# Editing a minibinder against a DUF732 protein

Our target was a DUF732 domain-containing protein from Nocardia terpenica.

Target sequence: MTLTVTGDDLITKVRETAAAAPAFVYKHSECVNVERDSTGTLAGSCLIGKAVVALGIDPQAIFDRHNGDDAVTLMVTLGICHTRSEAAWLDRAQYEQDNGLGWGLAVKSADLFCPEIAGLSDAEQHALQAELVAARPR

Starting binder sequence: VKYSKQELEDIAAMEKAKDDPEAMLKVLAGIWRRSIEGRKFARKLAHKHGVDMYDLMKYLQKNN

The predicted pose of the binder on its target:
């Protein structure tokens, strides 16, 4: 059975992952997609890595490559079909995580960056913009 | 933020290329291919200059 994962599937899982820990701030200067837990078992680490593993992709496949790739490189490497807008959304969410934004806000920033992915009205975009401005560190 | 000598050279190369999208992709691809640290920095510069990572990945695949 061939696992067929799309950029849309990955976005959905990233939203779920972030919603489970919206205040979580990823504290690394470098993103690692996967890391070994205390038992030695590979597991997802960053937002993208956790989402990819939760979709059933073997974390060893990620570990054996250049662990810490950006979302677009990772999708290409893993054969995850995606549109330009899906790539932009995922890249933005990862970028915001890597620069210290909590996971919930990182997803909101990606939604604003790619409103067509999130289906945001103009009013929703304005409200989201205000929220993000208020929440960002000075 | 403190940048290394190499990173300062990369920043300068991007500023020189900023008015030419193909030139920017070429600079970013060079940075990206240099090392794993280069991949991370190329992504940072791409974001700063509004270069889409989708386009960078397509450029890298085409100019392998």
């Amino acid at each position: 059975m061939t696992l067929t994962v799309t950029g849309d599937d990955l976005i959905t899982k990233v939203r779920e992952t972030a919603a489970a820990a919206p205040a979580f701030v990823y504290k690394h200067s470098e993103c690692v997609n996967v890391e070994r837990d205390s038992t030695g078992t590979l597991a997802g680490s960053c937002l993208i890595g956790k989402a990819v593993v939760a979709l059933g992709i073997d974390p060893q496949a990620i570990f054996d490559r250049h662990n810490g790739d950006d979302a677009v490189t990772l999708m290409v490497t893993l054969g995850i079909c995606h549109t330009r807008s899906e790539a932009a959304w995922l890249d933005r969410a990862q970028y915001e995580q890597d620069n210290g934004l909590g996971w919930g806000l990182a997803v909101k920033s990606a939604d604003l960056f790619c409103p067509e992915i999130a289906g945001l009205s103009d009013a929703e975009q304005h409200a989201l913009q205000a929220e993000l401005v208020a929440a960002r560190p000075r | 933020v403190k940048y290394s000598k190499q990173e300062l050279e990369d920043i300068a190369a991007m500023e020189k290329a900023k008015d030419d999208p193909e030139a920017m992709l070429k600079v970013l691809a060079g940075i990206w291919r240099r090392s794993i640290e280069g991949r991370k920095f190329a992504r940072k510069l791409a974001h700063k200059h509004g270069v889409d990572m989708y386009d960078l990945m397509k450029y890298l695949q085409k100019n392998n």

All structures and binding effects here were predicted by a model, and none was measured in an experiment.

## 1. H47->I

We began in the binder's third helix with H47->I. The histidine hydrogen-bonded to target D91 and rested against target Y95.

The predicted effect on affinity was strongly detrimental. The model could not place this mutant reliably, so we kept the starting design. Isoleucine has no polar side-chain group to offer D91, which may explain the loss.

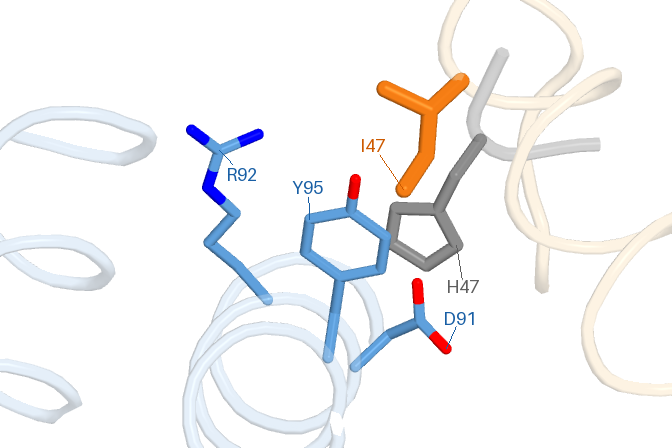
H47->I beside target D91, R92 and Y95, with the old side chain in gray, the new one in orange and target residues in blue. These views use one predicted model apiece and draw its polar contacts as dashes; the description keeps to bonds found in a majority of the models.

## 2. M57->H

In the binder's fourth helix, M57->H replaced a methionine that lay against target V72 and T73.

Relative to the starting design, the edit made the predicted interaction stronger, and this mutant became the running best. Histidine kept those contacts, reached target V76 and hydrogen-bonded to T73. Its ring probably suited this patch because it could both cover the valines and pair with the threonine hydroxyl.

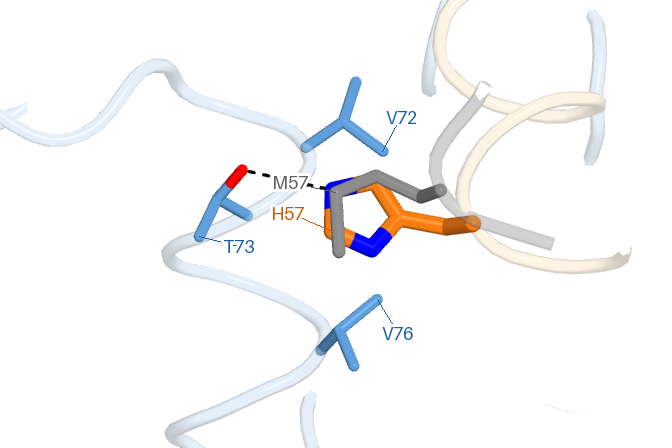
M57->H with target V72, T73 and V76.

## 3. Y54->N

On the same helix came Y54->N. The tyrosine spread across target H82, T83, R84 and A87.

Modeling suggested that the binder lost much of its affinity. No dependable binding arrangement emerged, and the edit was dropped. Asparagine was presumably too small to cover the surface that the aromatic ring had occupied.

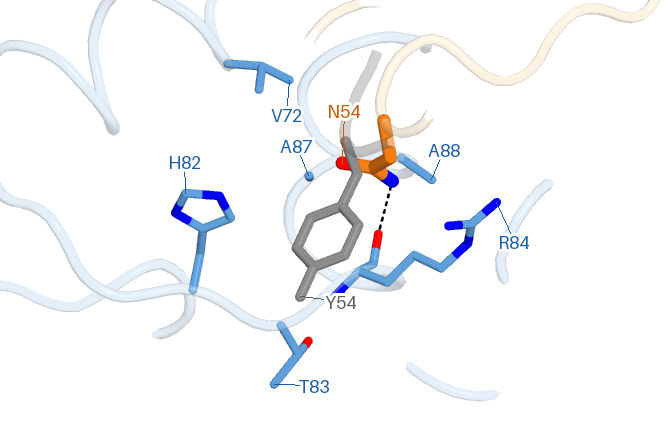
Y54->N with target H82, T83, R84 and A87.

## 4. R43->L

Back in the third helix, R43->L changed an arginine that lay against target D70, formed salt bridges with D91 and D98, and hydrogen-bonded to Q94.

The computed binding call was a large loss. The mutant's position on the target was uncertain, and the running best stood. The likely trouble was a purely hydrocarbon side chain among acidic groups that need polar partners.

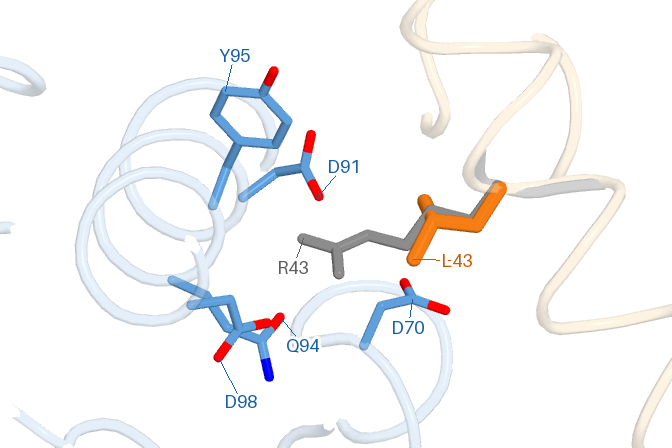
R43->L overlaid on the earlier design's pose, with target D70, D91, Q94 and D98.

## 5. R43->I/D52->S

Now take R43->I/D52->S. Binder R43 engaged target D70, D91, Q94 and D98, while binder D52, in the loop before the fourth helix, formed a salt bridge with target R84.

The expected effect on affinity was detrimental, and neither edit was kept. Isoleucine retained only the packing against D70, and serine merely grazed R84. Polar contacts had gone at both sites, so we could not divide the blame.

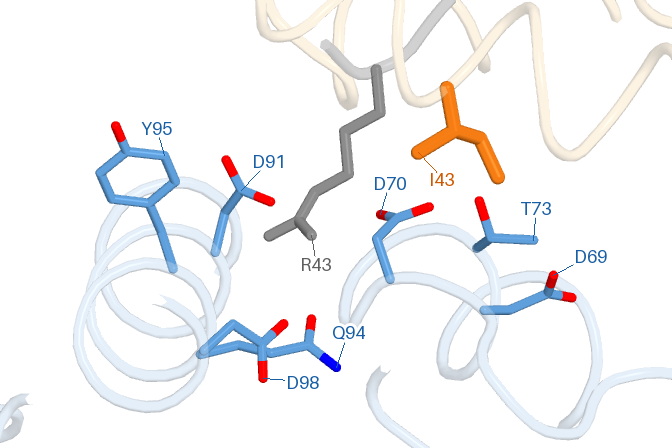
R43->I with target D70, D91, Q94 and D98.

## 6. H47->F/M53->R

In H47->F/M53->R, the binder's histidine had been contacting target D91 and Y95, and its methionine, in the fourth helix, sat against target V72.

The pair made the predicted interaction far weaker than that of the running best. It yielded no trustworthy complex and was discarded. Phenylalanine kept a ring but could not hydrogen-bond to D91, and arginine brought a charge next to a valine. Either could have been responsible.

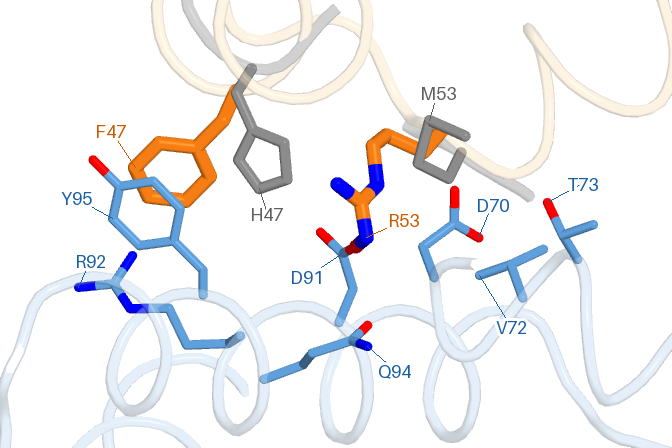
H47->F/M53->R with target V72, D91 and Y95.

## 7. M53->I/D55->Y

M53->I/D55->Y altered two residues of the binder's fourth helix. The methionine touched target V72, and the aspartate formed a salt bridge with target R84.

Modeling suggested a steep fall in affinity, with no convincing placement, so we carried neither edit forward. Tyrosine removed the charge facing R84. Isoleucine, though still hydrophobic, is branched and may have fitted less easily than flexible methionine.

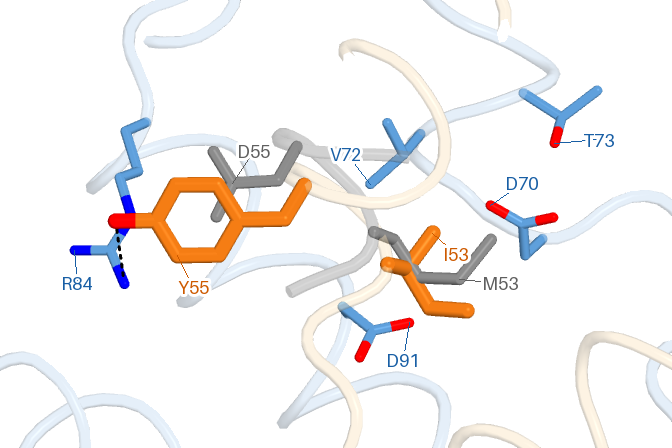
M53->I/D55->Y with target V72 and R84.

## 8. R39->K/Y54->G

Next came R39->K/Y54->G. Binder R39, in the third helix, formed a salt bridge with target D69, and binder Y54 covered target H82, T83, R84 and A87.

The predicted binding call was a heavy loss. The model found no reliable fit, and the running best was unchanged. Glycine removed the ring altogether and tends to loosen helices. That could have been enough, so we learned little about lysine at position 39.

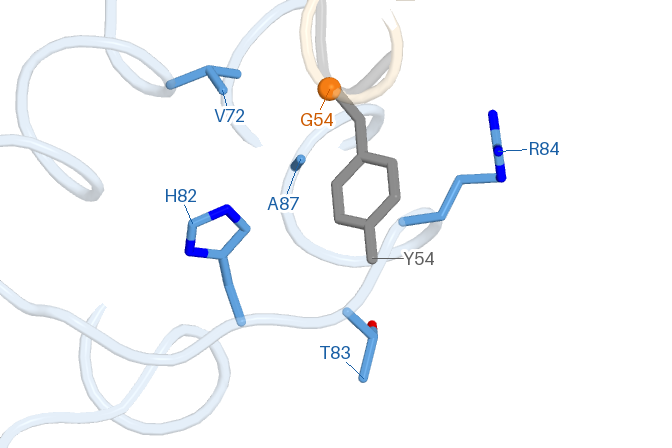
Y54->G overlaid on the earlier design's pose, with target H82, T83, R84 and A87.

## 9. K40->R/R43->N

K40->R/R43->N changed neighboring turns of the binder's third helix. The lysine lay against target E30 in a salt bridge, and the arginine contacted target D70, D91, Q94 and D98.

The predicted effect on affinity was strongly beneficial, and this mutant became the running best. Binder R40 kept the E30 salt bridge, hydrogen-bonded to the backbone of target N67 and settled against G68. Binder N43 gave up Q94 and D98, but stayed against D70 and hydrogen-bonded to D91. Elsewhere, binder W32 gained a hydrogen bond to target T73, and binder R39 gained one to the backbone of target R65.

Arginine's broad, donor-rich tip plausibly suited the target's loop, while a compact amide could still satisfy D91. The credit belonged to the pair.

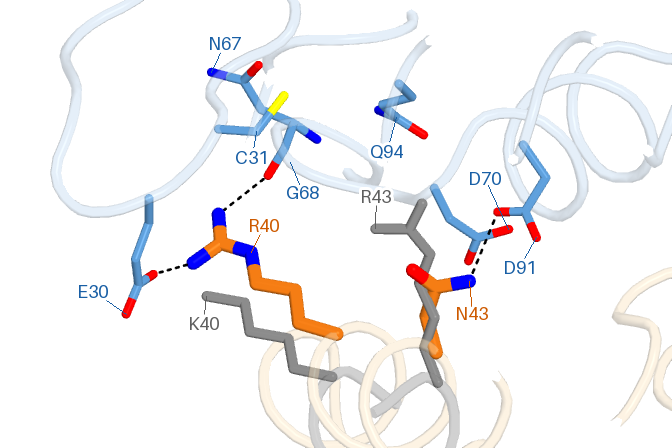
K40->R/R43->N with target E30, N67, G68, D70 and D91.

## 10. R40->K/H57->M

R40->K/H57->M restored two starting residues. Binder R40 engaged target E30, N67 and G68, and binder H57 lay across target V72, T73 and V76, hydrogen-bonding to T73.

Relative to the running best, the modeled interaction was far weaker. The mutant had no dependable placement and was set aside. It amounted to the starting design plus N43, so the asparagine apparently needed support from R40, H57 or both.

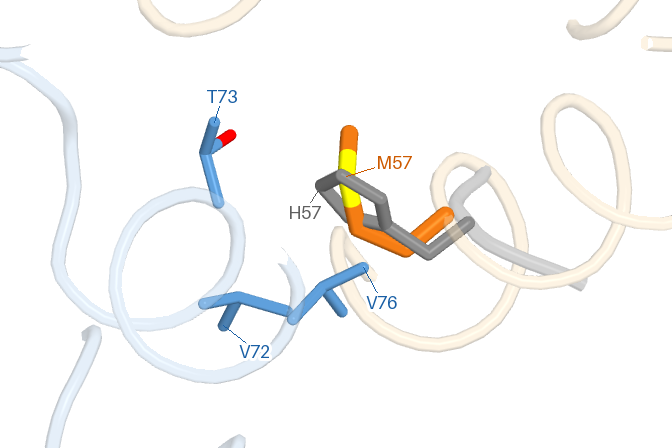
H57->M with target V72, T73 and V76.

## 11. R39->S/M53->R

Consider R39->S/M53->R. Binder R39 held target D69 and the backbone of target R65, and binder M53 rested on target V72.

Modeling suggested that the binder lost a great deal of affinity. Its position was unresolved, and we kept neither edit. Serine lacked the length and charge to replace R39, and arginine at 53 again put a charge beside V72. Both were plausible causes.

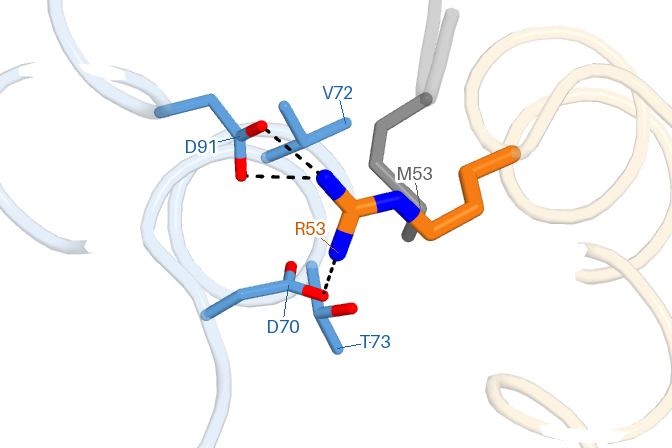
M53->R with target D70, V72, T73 and D91.

## 12. N43->R/H57->M

N43->R/H57->M also brought back starting residues. Binder N43 contacted target D70 and D91, and binder H57 contacted target V72, T73 and V76.

The computed binding call was a large loss, so the running best stood. Arginine recovered its salt bridges to D91 and D98 and its hydrogen bond to Q94. Methionine covered the same patch as histidine, without the hydrogen bond to T73. Binder M53 gained contact with target D91, but binder W32 left T73 and binder R39 lost its hold on the target's R65 backbone. Restoring salt bridges apparently could not make up for a poorer fit elsewhere.

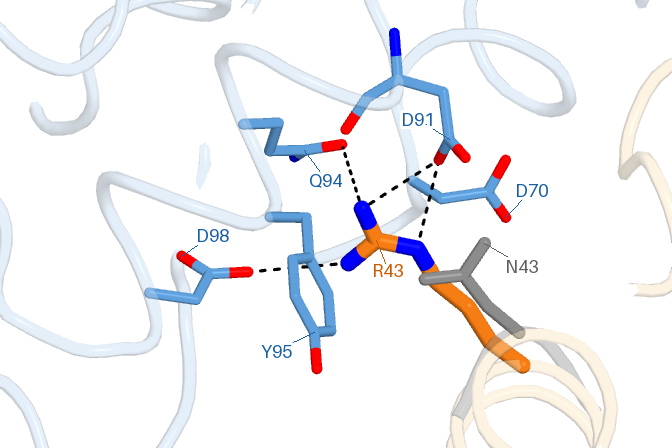
N43->R with target D70, D91, Q94 and D98.

## 13. R40->I/D55->M

R40->I/D55->M replaced two charged binder residues. The arginine engaged target E30, N67 and G68, and the aspartate paired with target R84.

The expected effect on affinity was severely detrimental. No credible complex was predicted, and both edits were dropped. Neither hydrophobic side chain could form a salt bridge or replace the hydrogen bond to the target's backbone, which probably accounted for the loss.

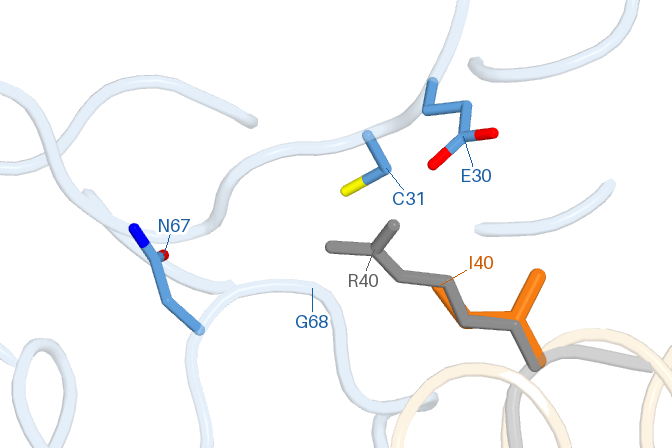
R40->I overlaid on the earlier design's pose, with target E30, N67 and G68.

## 14. R40->Y/Q61->E

R40->Y/Q61->E changed that same arginine, with its contacts to target E30, N67 and G68, along with a fourth-helix glutamine that only brushed target V76.

These edits made the predicted interaction much weaker than that of the running best. The model could not settle on a placement, and we kept neither. Tyrosine lacks arginine's charge and flexibility, making it the likelier cause, although the new glutamate may have contributed.

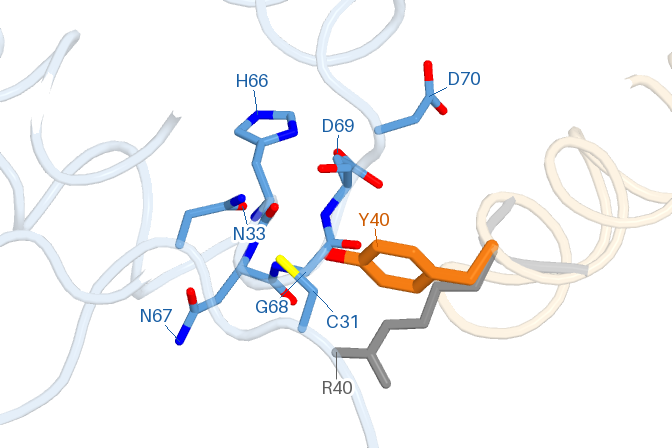
R40->Y overlaid on the earlier design's pose, with target H66, N67, G68 and D69.

## 15. K26->R

In the binder's second helix, K26->R changed a lysine that made no lasting contact with the target.

Modeling suggested that the binder retained about the same affinity, and the edit was not adopted. Arginine found no regular partner either. Exchanging positive side chains away from the interface presumably changed little.

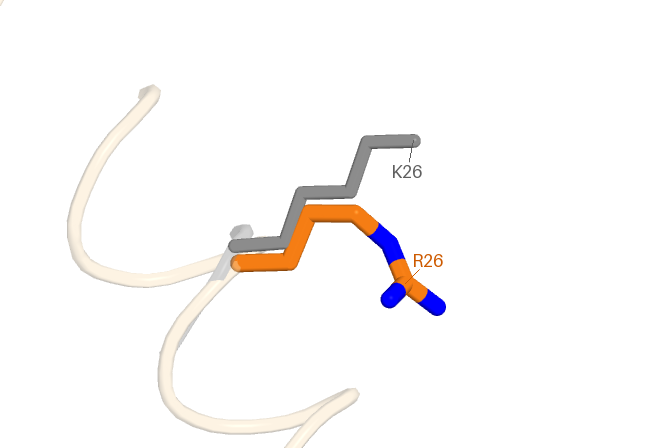
K26->R, with no target residue close enough to be drawn.

## 16. Y54->W/H57->V

Y54->W/H57->V returned us to the binder's fourth helix. The tyrosine covered target H82, T83, R84 and A87, and the histidine covered target V72, T73 and V76.

The predicted binding call was a large loss, and the pair was discarded. Tryptophan kept its other contacts but missed A87, and valine reached only V72. The binder shifted, separating its W32 from target T73 and its R39 from the target's R65 backbone. A bulkier ring beside a shorter side chain may have upset how the helix sat.

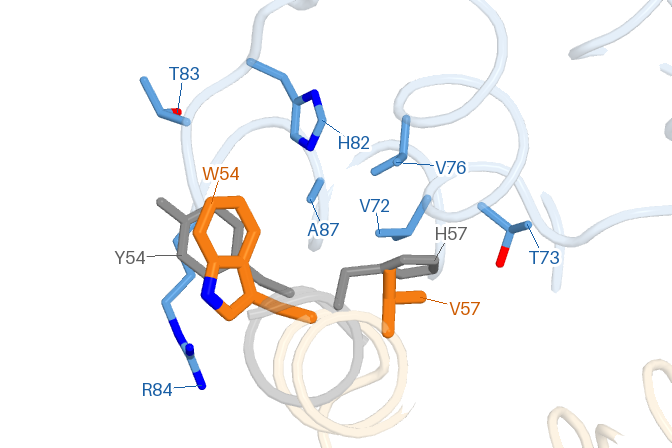
Y54->W/H57->V with target V72, T73, V76, H82, R84 and A87.

## 17. A23->E/D52->L

In A23->E/D52->L, the alanine, in the binder's second helix, had no regular contact with the target. The loop aspartate formed a salt bridge with target R84.

The predicted effect on affinity was beneficial, and this mutant became the running best. Binder E23 stayed clear of the target, while binder L52 nestled against target R84 and F113. Binder M53 also gained contact with target D70. Leucine probably suited the aromatic ring and the hydrocarbon stretch of the arginine, though it was never tested without E23.

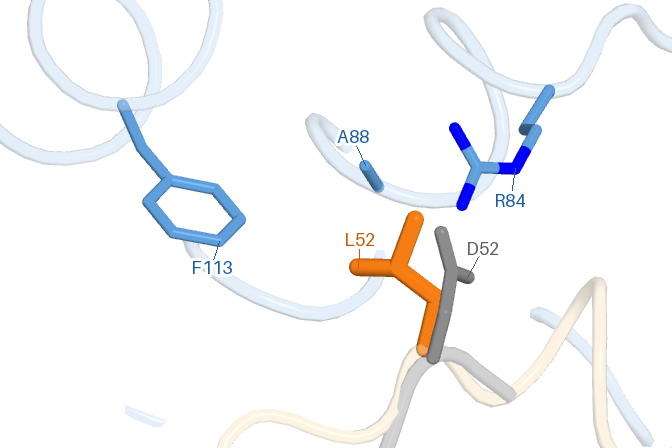
D52->L with target R84, A88 and F113.

## 18. R39->E/M53->E

R39->E/M53->E placed glutamates at two binder positions. The arginine held target D69 and the backbone of target R65, and the methionine lay against target D70 and V72.

Relative to the running best, the modeled interaction was far weaker. With no reliable placement, the mutant was dropped. Each edit aimed a negative charge toward a target aspartate, so repulsion was a likely cause.

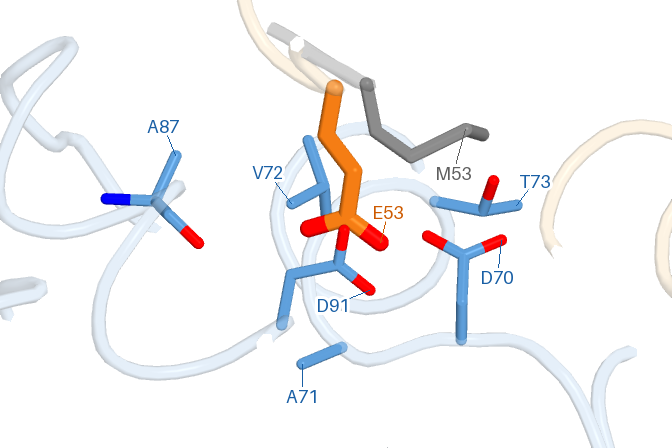
M53->E overlaid on the earlier design's pose, with target D70, V72 and D91.

## 19. I36->L/R39->I

I36->L/R39->I lay in the binder's third helix. The isoleucine only skimmed target R65, while the arginine bonded to that residue's backbone and paired with target D69.

Modeling suggested that the binder lost much of its affinity, and neither edit was kept. Leucine made no lasting contact, and the new isoleucine scarcely reached D69. The binder shifted, and its R40 lost the hydrogen bond to the backbone of target N67. Removing R39's polar contacts seemed the likelier cause.

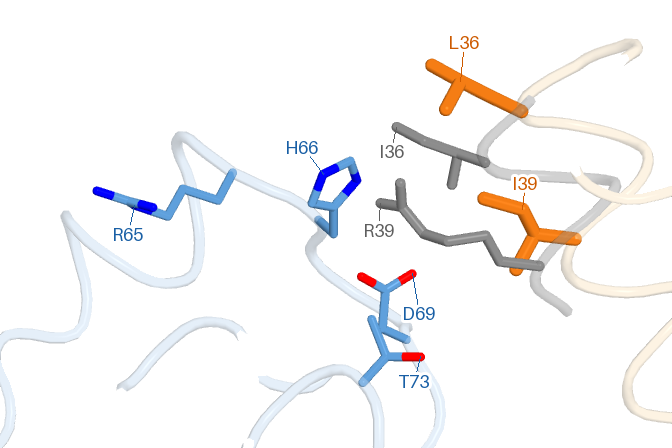
I36->L/R39->I with target R65, H66 and D69.

The best design overall was mutant 17, which carried A23->E/K40->R/R43->N/D52->L/M57->H. It was predicted to bind far better than the starting design, and its interface was modeled with confidence.

Final binder sequence: VKYSKQELEDIAAMEKAKDDPEEMLKVLAGIWRRSIEGRRFANKLAHKHGVLMYDLHKYLQKNN

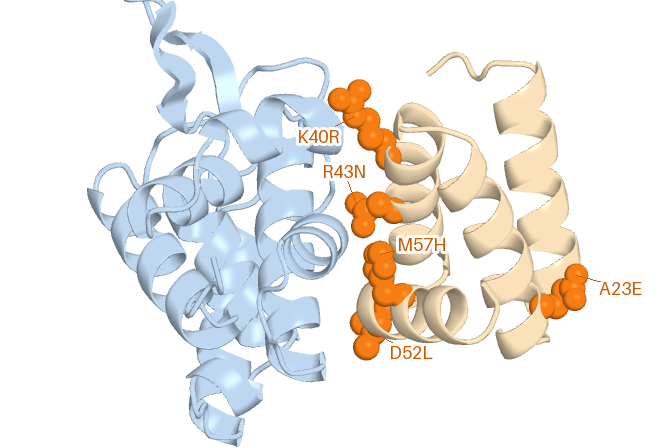
The final complex, with the target in pale blue, the binder in pale orange and side chains that differ from the start as orange spheres.

So what did this target want? Along the binder's third helix, the predictions favored polar side chains that donate hydrogen bonds. R39 paired with target D69 and reached the R65 backbone. R40 reached the target's N67 backbone, although its E30 salt bridge was absent from the final model. N43 and H47 both bonded to target D91, with H47 also resting on Y95. Asparagine at 43 was favored in the company of R40 and H57.

Elsewhere, the predictions favored close packing with well-placed polar groups. Binder W32 and H57 both packed against and hydrogen-bonded to target T73, and H57 also covered V72 and V76. Hydrophobic binder L52 met target R84 and F113, flexible M53 met target D70 and V72, and aromatic Y54 spanned target H82, T83, R84 and A87. Binder D55 supplied the negative charge for R84.

The predictions argued against hydrophobic replacements at binder positions 39, 40, 43, 47 and 55, against charges at 53, and against shrinking Y54. Much of that evidence came from paired edits, and only the losses at 43, 47 and 54 were also seen singly. Salt bridges alone were a poor guide, since the favored design had given up those at 43 and 52.